A lysine on one of the target's loops stood out in this binding site, held by both an aspartate and a glutamate of the starting antibody's light chain. The target was a bacterial protein with a ParE-like toxin domain of the type II toxin-antitoxin class, and the binder was an antibody Fv. All structures and outcomes here were computed, reflecting predicted interface quality without support from experiment.

Target sequence: MALKILSTPTFNRVVKKMPARDKKVVDQVVMEITAAPAIGKEKKGDLAGVFVFKFKINKQETLLAYRLLPDKRKPQEVVLLNIGSHENFYTIMKR

Starting design: VH: EVQLVQSGAEVKKPGASVKVSCKASGYNFAIFPMHWVRQAPGQGLEWIGYIDPKYGDTTYRRKFQGRVTMTADTSTSTVYMELSSLRSEDTAVYYCARLVLWQNRLDYWGQGTLVTVSS VL: DVQVTQSPSSLSASVGDRVTITCRSSQSIKDDDGDDILSWYLHKPGKAPQLLIYEASTRASGVPDRFSGSGSGTDFTLTISSLQPEDFATYYCQQSKSEPYTFGQGTKVEIK

Predicted structure:
């Protein structure tokens, strides 16, 4: 069964402002995450349970944060939390 | 399943060029960089460089700069590495490998392509 | 360029032995997140290299528990707690913090 994809208002706001070309890259990355949910790095500490996947948009490194629910070992859902450059990415996530 | 399938063995004379292909399947080719690594007989692994297949950006190790060219064809999910002005010391098995950008790990490798340079 | 140096270059061991291989980088290979960008690969003749460990201590999927990595900064260790017949191979560390990515010269683990 395909994983269900959910997203936060934060994630949606960032993607909504992207040009169509960049949205297509984001769609491709989300598809890869649903196919292999453990491909991202699981964060520790304040962000425990959050996974981050790094890729490029227009040659710029871009981070996508997500959670796996209910359990990372047998996930049913991918919750897209945030996307952006490295600057301020983690600070926003902690709020 | 992720697979990287490389072209077959090549025998070349000094001064010639070789072009090795690496066809990817089982994942989105465009979002993972492809690296090339070689191993000469009796030697260790040596990093050659990489290509970002979506944008065509390349980085080559200095010793190969000017002799190596990497290209990608997203329509066929295939990366090519061309090495020119071949010397006997270029005799090696050449591997393609997929990079996961964060942690910079090479998680899947092609089967290798033997290139033999002899007169 | 960041150099990585392995020790020993080769060793002879028996099935069941504990094997330790060291890797030293010429400078710190920690990234901006504080993670050590060091990987260990296993390589057998005629086969593709296989990723064993990344980020100094994280086992790749499907890698047996007998393989463990440790260390930080510039000094790293791969340990095989009980050597198995399939573990006779050449092992490489690799730094991938900065370009060019560099491999150690390899450690050949041979049957005694």
């Amino acid at each position: 069964m395909a994983l269900k994809i959910l997203s936060t208002p934060t994630f949606n706001r960032v993607v909504k402002k992207m040009p169509a070309r960049d949205k297509k890259v984001v769609d491709q990355v989300v598809m890869e995450i649903t196919a292999a949910p453990a491909i991202g790095k699981e964060k520790k500490g304040d962000l425990a349970g959050v996974f981050v996947f790094k890729f490029k948009i227009n040659k710029q490194e871009t981070l996508l944060a997500y959670r796996l629910l209910p359990d990372k070992r047998k996930p049913q859902e991918v919750v897209l939390l945030n996307i952006g450059s490295h600057e301020n990415f983690y600070t926003i996530m902690k709020r | 399943e992720v697979q990287l399938v490389q072209s077959g063995a090549e025998v070349k004379k000094p001064g010639a060029s070789v072009k090795v292909s690496c066809k990817a399947s089982g994942y989105n080719f465009a979002i993972f960089p492809m690296h090339w690594v070689r191993q000469a007989p009796g030697q260790g692994l040596e990093w050659i460089g990489y290509i970002d297949p979506k944008y065509g950006d390349t980085t080559y190790r200095r010793k190969f700069q000017g002799r190596v060219t990497m290209t990608a064809d997203t329509s066929t999910s295939t990366v090519y590495m061309e090495l020119s002005s071949l010397r006997s010391e270029d005799t090696a098995v050449y591997y393609c490998a997929r990079l996961v950008l964060w942690q910079n790990r090479l998680d899947y490798w092609g089967q290798g392509t033997l290139v033999t340079v002899s007169s | 360029d960041v150099q990585v140096t392995q020790s020993p270059s080769s060793l002879s061991a028996s099935v069941g032995d504990r094997v330790t291989i060291t890797c030293r980088s010429s400078q710190s290979i920690k990234d901006d997140d504080g993670d050590d960008i060091l990987s260990w690969y296993l390589h057998k003749p005629g086969k593709a290299p296989q990723l064993l460990i990344y980020e100094a201590s994280t086992r790749a999927s499907g890698v047996p528990d007998r393989f463990s990595g440790s260390g930080s900064g510039t000094d790293f260790t791969l340990t095989i707690s009980s050597l198995q017949p399939e573990d006779f191979a050449t092992y490489y560390c690799q730094q991938s913090k900065s370009e060019p990515y560099t491999f150690g010269q390899g450690t050949k683990v041979e049957i005694k």

Antibody residues carry H: or L: for the heavy or light chain and are numbered sequentially along each; target residues, such as that lysine, K41, have no prefix. Each mutant was made from, and compared with, the reference: the best design so far, initially the start.

H:R105G, in CDR-H3, decreased predicted affinity. The arginine had only grazed I39 in a target loop, yet the mutant could not be placed reliably on the target. So faint a contact did not explain the loss.

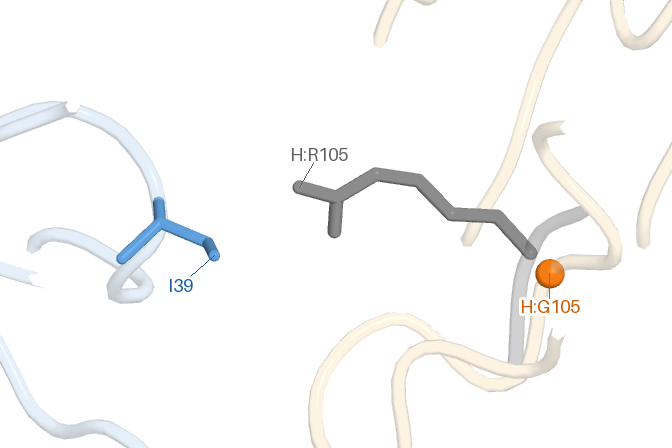
H:R105G beside I39, with the old side chain gray, the new one orange and target residues blue. Each close-up shows one of several predicted models, with close polar atoms joined by dashes; only those that persist from model to model count as bonds in the text.

H:R98G together with H:R105Q was expected to reduce affinity. Both CDR-H3 arginines had lain at the fringe of I39, and without them the binding mode became uncertain. They may have supported the loop's shape or charge balance, although their roles were not separated.

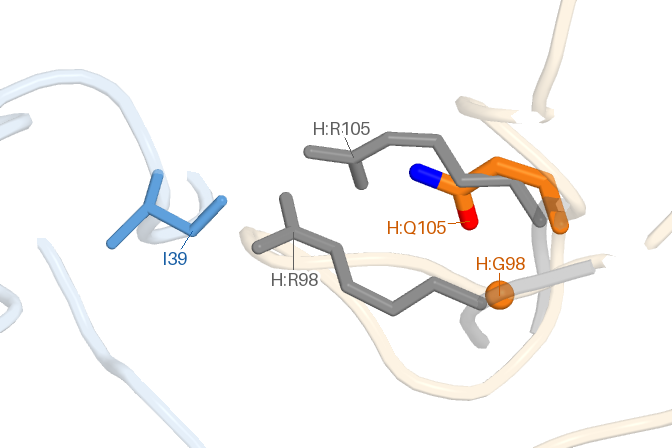
H:R98G and H:R105Q near I39, with the mutant laid onto the reference pose.

L:D35E, in CDR-L1, left predicted affinity about the same. Glutamate preserved the salt bridge to K41 and also rested against the lysine, suggesting that either length of acidic side chain could serve. The reference kept its aspartate.

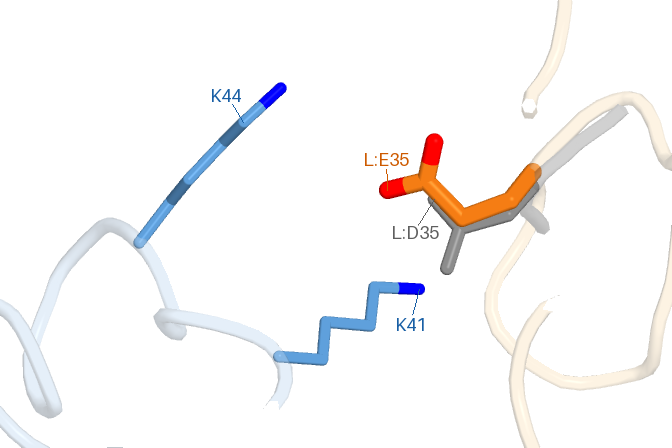
L:D35E with K41 and K44.

For the combination of H:Y27F, H:F32N, H:L101F and H:Q103S, the predicted effect was negative. H:F32 had nestled against E32, I39 and F53, and H:L101 against strand residues K54 and F55, whereas H:Y27 and H:Q103 had only brushed the target. No dependable complex emerged. Replacing an aromatic ring with a small polar amide plausibly cost hydrophobic packing, but no single mutation could be blamed.

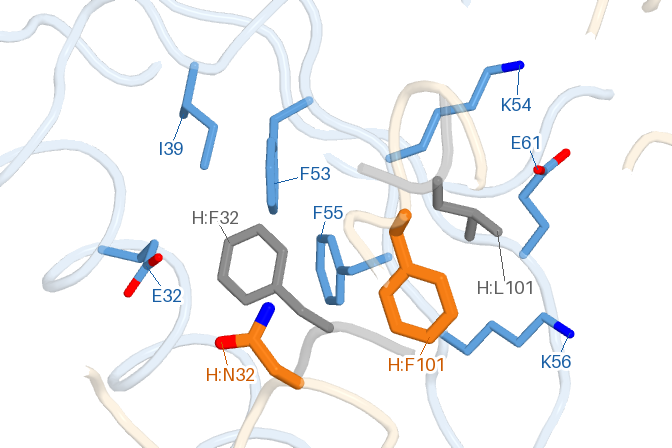
H:L101F and H:F32N among E32, I39, F53, K54 and F55.

H:Y55R, in CDR-H2, lowered predicted affinity. The tyrosine had lain against I57 and N58 and hydrogen-bonded to the backbone of N58; the mutant's placement was unresolved. A flexible, charged side chain was probably a poor substitute for the ring.

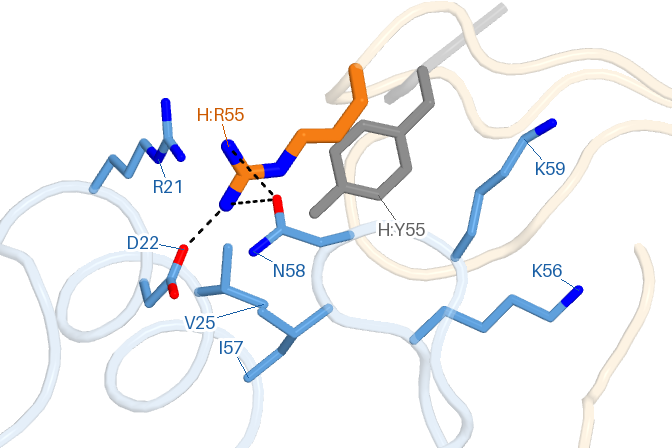
H:Y55R with nearby V25, I57, N58 and K59.

Combining H:N28K, H:I31R, H:D57Q and L:E55Y was expected to reduce affinity. H:N28 and H:I31 had met the helix bearing Q28 and E32, while H:D57 and L:E55 had formed salt bridges with K59 and K41, respectively. The mutant had no trustworthy bound arrangement. Adding positive charges while removing negative ones likely suited this lysine-rich surface badly.

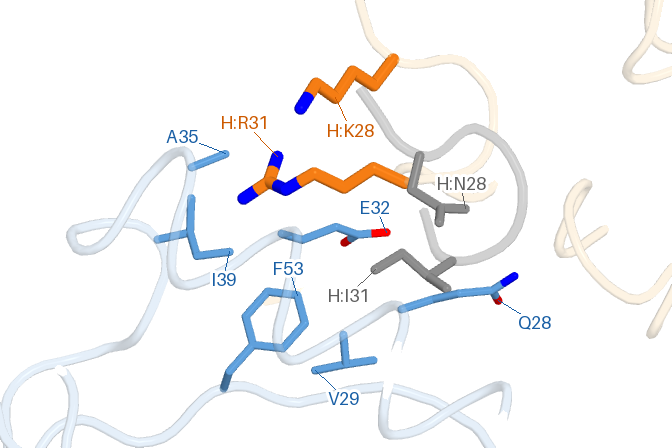
H:I31R and H:N28K facing Q28, V29 and E32.

With H:Y55L, predicted affinity decreased. Leucine could not supply tyrosine's side-chain hydrogen bond to N58, and the complex was again ill defined. Taken with the arginine result, this suggested a need for the aromatic ring, its hydroxyl or both.

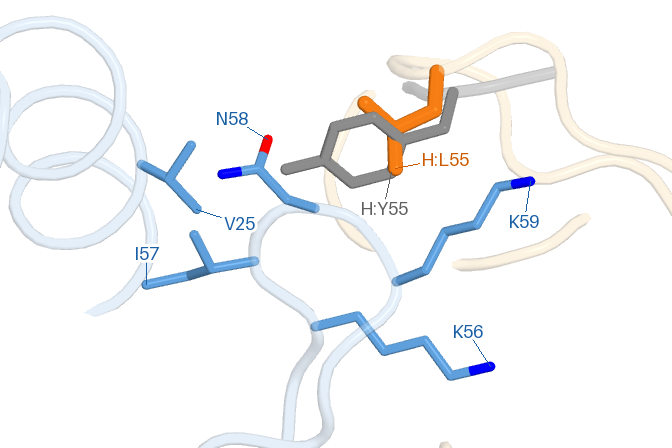
H:Y55L near V25, I57 and N58.

L:D33N, in CDR-L1, had a negative predicted effect. The aspartate had made only marginal contact with K43, but the mutant lacked a convincing orientation. Because asparagine is similar in size and neutral, lost electrostatic attraction was a reasonable inference.

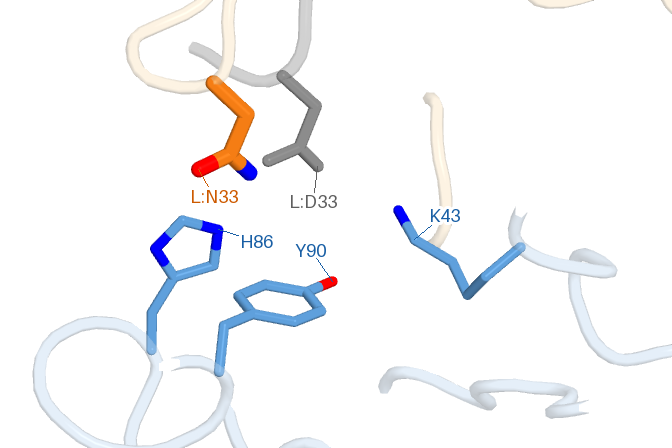
L:D33N with K43, H86 and Y90.

H:D57G was expected to reduce affinity. It removed the CDR-H2 carboxylate that had paired with K59, and no reliable pose remained. Both the missing charge and glycine's flexibility may have contributed. The start was still the reference.

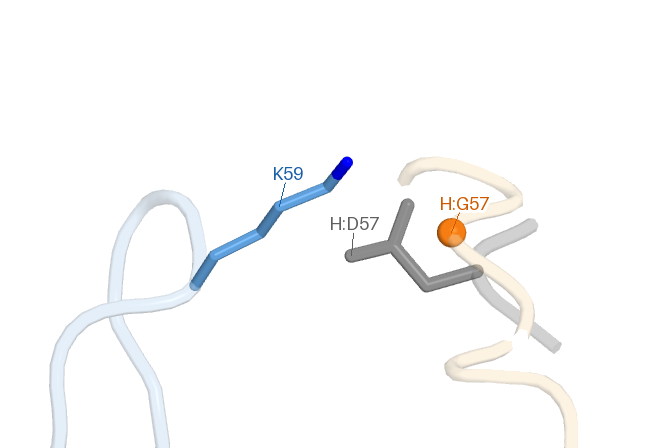
H:D57G opposite K59.

When H:N28V was paired with L:D32R, predicted affinity increased greatly. Valine retained the contacts with Q28 and E32, including a backbone hydrogen bond to E32, and also reached the nonpolar M31. Where L:D32 had made no lasting contact, arginine lay against H86 and formed a salt bridge with E87. Elsewhere, H:L101 moved from K54 and F55 to G40, K41 and F53, and H:W102 left K41. Better helix packing, the new charge pair or both could have accounted for the gain. This mutant became the reference.

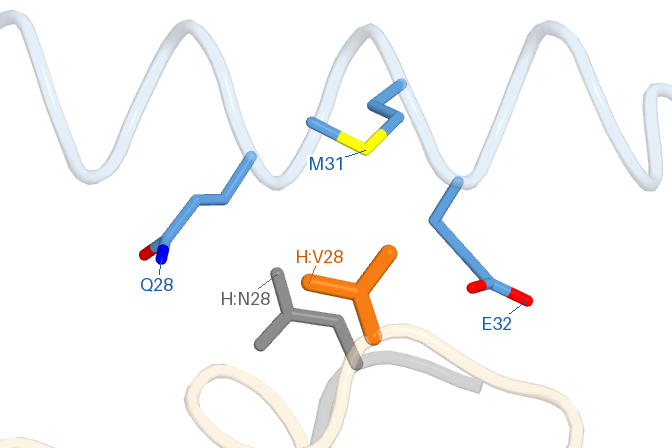
H:N28V against Q28, M31 and E32.

The mutant carrying H:Y27F, H:F32L, H:L101W and L:R32G showed a large decrease in predicted affinity. H:F27 stayed peripheral, H:L32 kept F53 but lost E32, and the bulky H:W101 lay on K54 and K56. L:G32 gave up H86 and E87. The antibody shifted, gaining a salt bridge from H:R98 to E32 but losing, among other contacts, the backbone hydrogen bond between H:W102 and K54. Any of several disruptions might have been responsible.

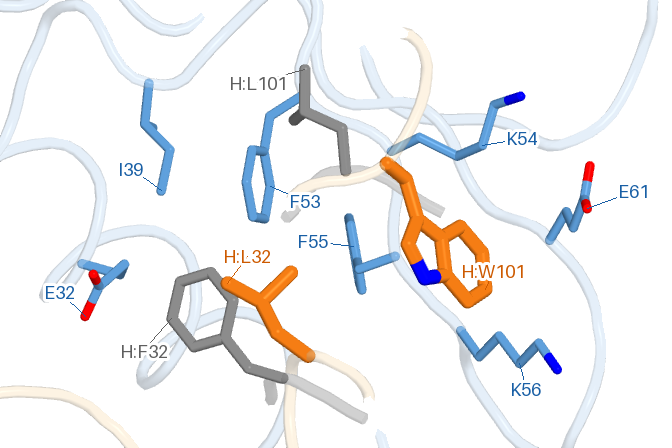
H:L101W and H:F32L with E32, F53, K54 and K56.

The predicted effect of L:D33Q was negative. In this reference, the aspartate formed a salt bridge with K43 and hydrogen bonds with H86 and Y90. Glutamine kept only the packing against Y90, and H:Y55 lost its packing against N58. Both neutral amides tried here had fared worse, pointing to the importance of the carboxylate.

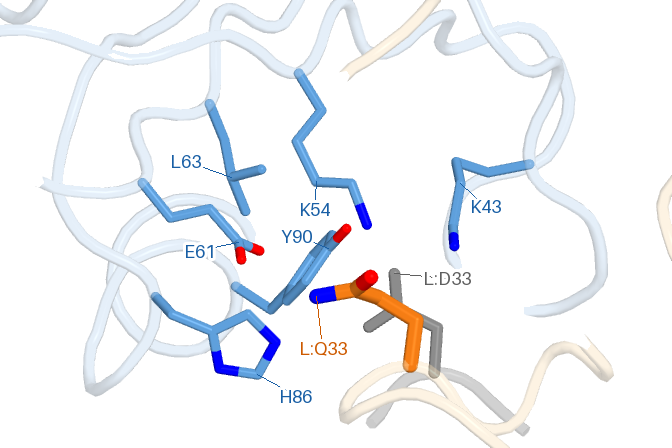
L:D33Q among K43, K54, H86 and Y90.

H:K54A, in CDR-H2, was expected to enhance affinity. The lysine had touched V25 but held its positive charge close to K24. Alanine merely skimmed R21 and V25, while H:W102 gained contact with E61. Relief of charge repulsion apparently outweighed the lost packing, and the mutation was carried forward.

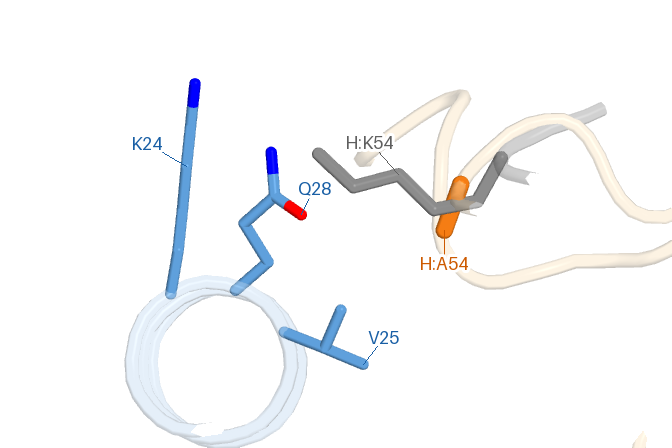
H:K54A near K24, V25 and Q28.

With H:P33D, H:D52Y, H:W102D and H:Q103G together, predicted affinity increased. H:D33 formed a salt bridge with K56 where proline had offered no persistent contact. H:Y52, replacing an aspartate that scarcely reached K56, lay along that lysine and hydrogen-bonded to its backbone. H:D102 touched K41, giving up tryptophan's contacts with K54, K56 and E61, including the backbone hydrogen bond. Neither residue at H:103 engaged the target steadily, and H:L101 returned to K54 and F55. A better fit around K56 was a plausible cause, though the gain belonged to the set, which entered the reference whole.

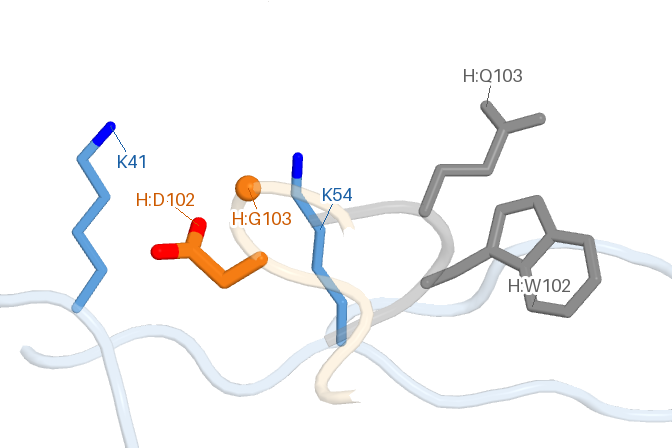
H:W102D and H:Q103G near K41 and K54, with the old binder laid onto the new pose.

H:Y52H was roughly neutral for predicted affinity. Histidine still lay against K56 but lacked the hydrogen bond to its backbone, while H:L101 gained contact with that lysine. The bond therefore seemed dispensable or compensated. Tyrosine stayed in the reference.

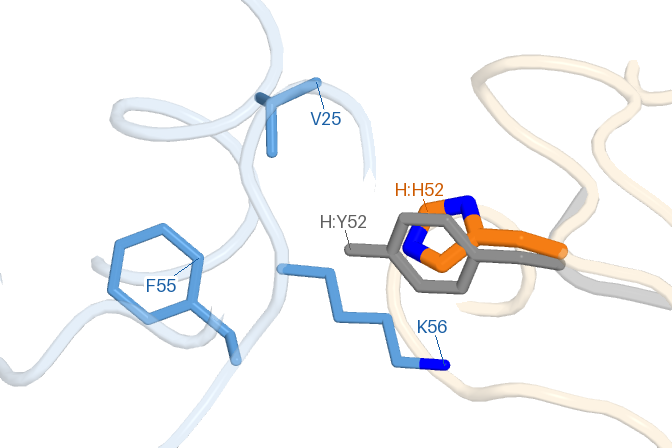
H:Y52H with V25, F55 and K56.

The best design overall carried H:N28V, H:P33D, H:D52Y, H:K54A, H:W102D, H:Q103G and L:D32R. Its interface was modelled with confidence, and its predicted affinity was far above that of the start.

Final design: VH: EVQLVQSGAEVKKPGASVKVSCKASGYVFAIFDMHWVRQAPGQGLEWIGYIYPAYGDTTYRRKFQGRVTMTADTSTSTVYMELSSLRSEDTAVYYCARLVLDGNRLDYWGQGTLVTVSS VL: DVQVTQSPSSLSASVGDRVTITCRSSQSIKDRDGDDILSWYLHKPGKAPQLLIYEASTRASGVPDRFSGSGSGTDFTLTISSLQPEDFATYYCQQSKSEPYTFGQGTKVEIK

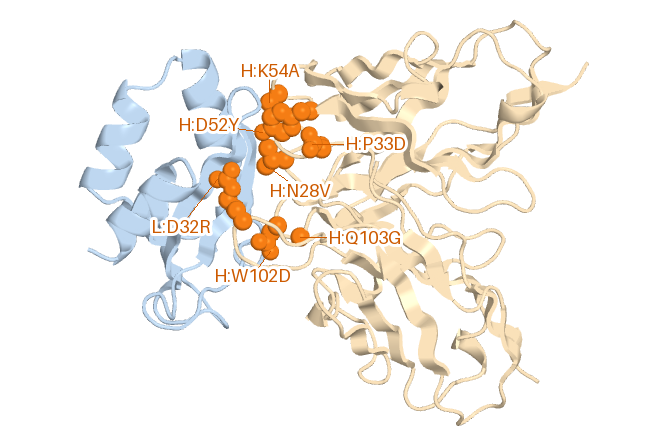
The whole final complex, with the target pale blue, the binder pale orange and side chains that differ from the start as orange spheres.

Against this target, the predictions favored nonpolar packing combined with acidic partners for the lysines. Hydrophobic side chains at H:28, H:31 and H:32 covered the helix from Q28 to E32, along with I39 and F53, while H:L101 lay on the strand at K54 and F55. Tyrosine was preferred at H:55, beside V25, I57 and N58, whereas either tyrosine or histidine served at H:52.

The favored acids were L:D35 and L:E55 at K41, H:D33 at K56, H:D57 beside K59, and L:D33, which finally paired with K54 and hydrogen-bonded to H86. Arginine at L:32, against H86, accompanied the largest gain. The predictions argued against neutralizing the lysine-facing acids, placing a positive charge at H:54 near K24, or replacing the CDR-H3 arginines. They also disfavored shrinking H:F32 while enlarging H:L101, though only within larger combinations.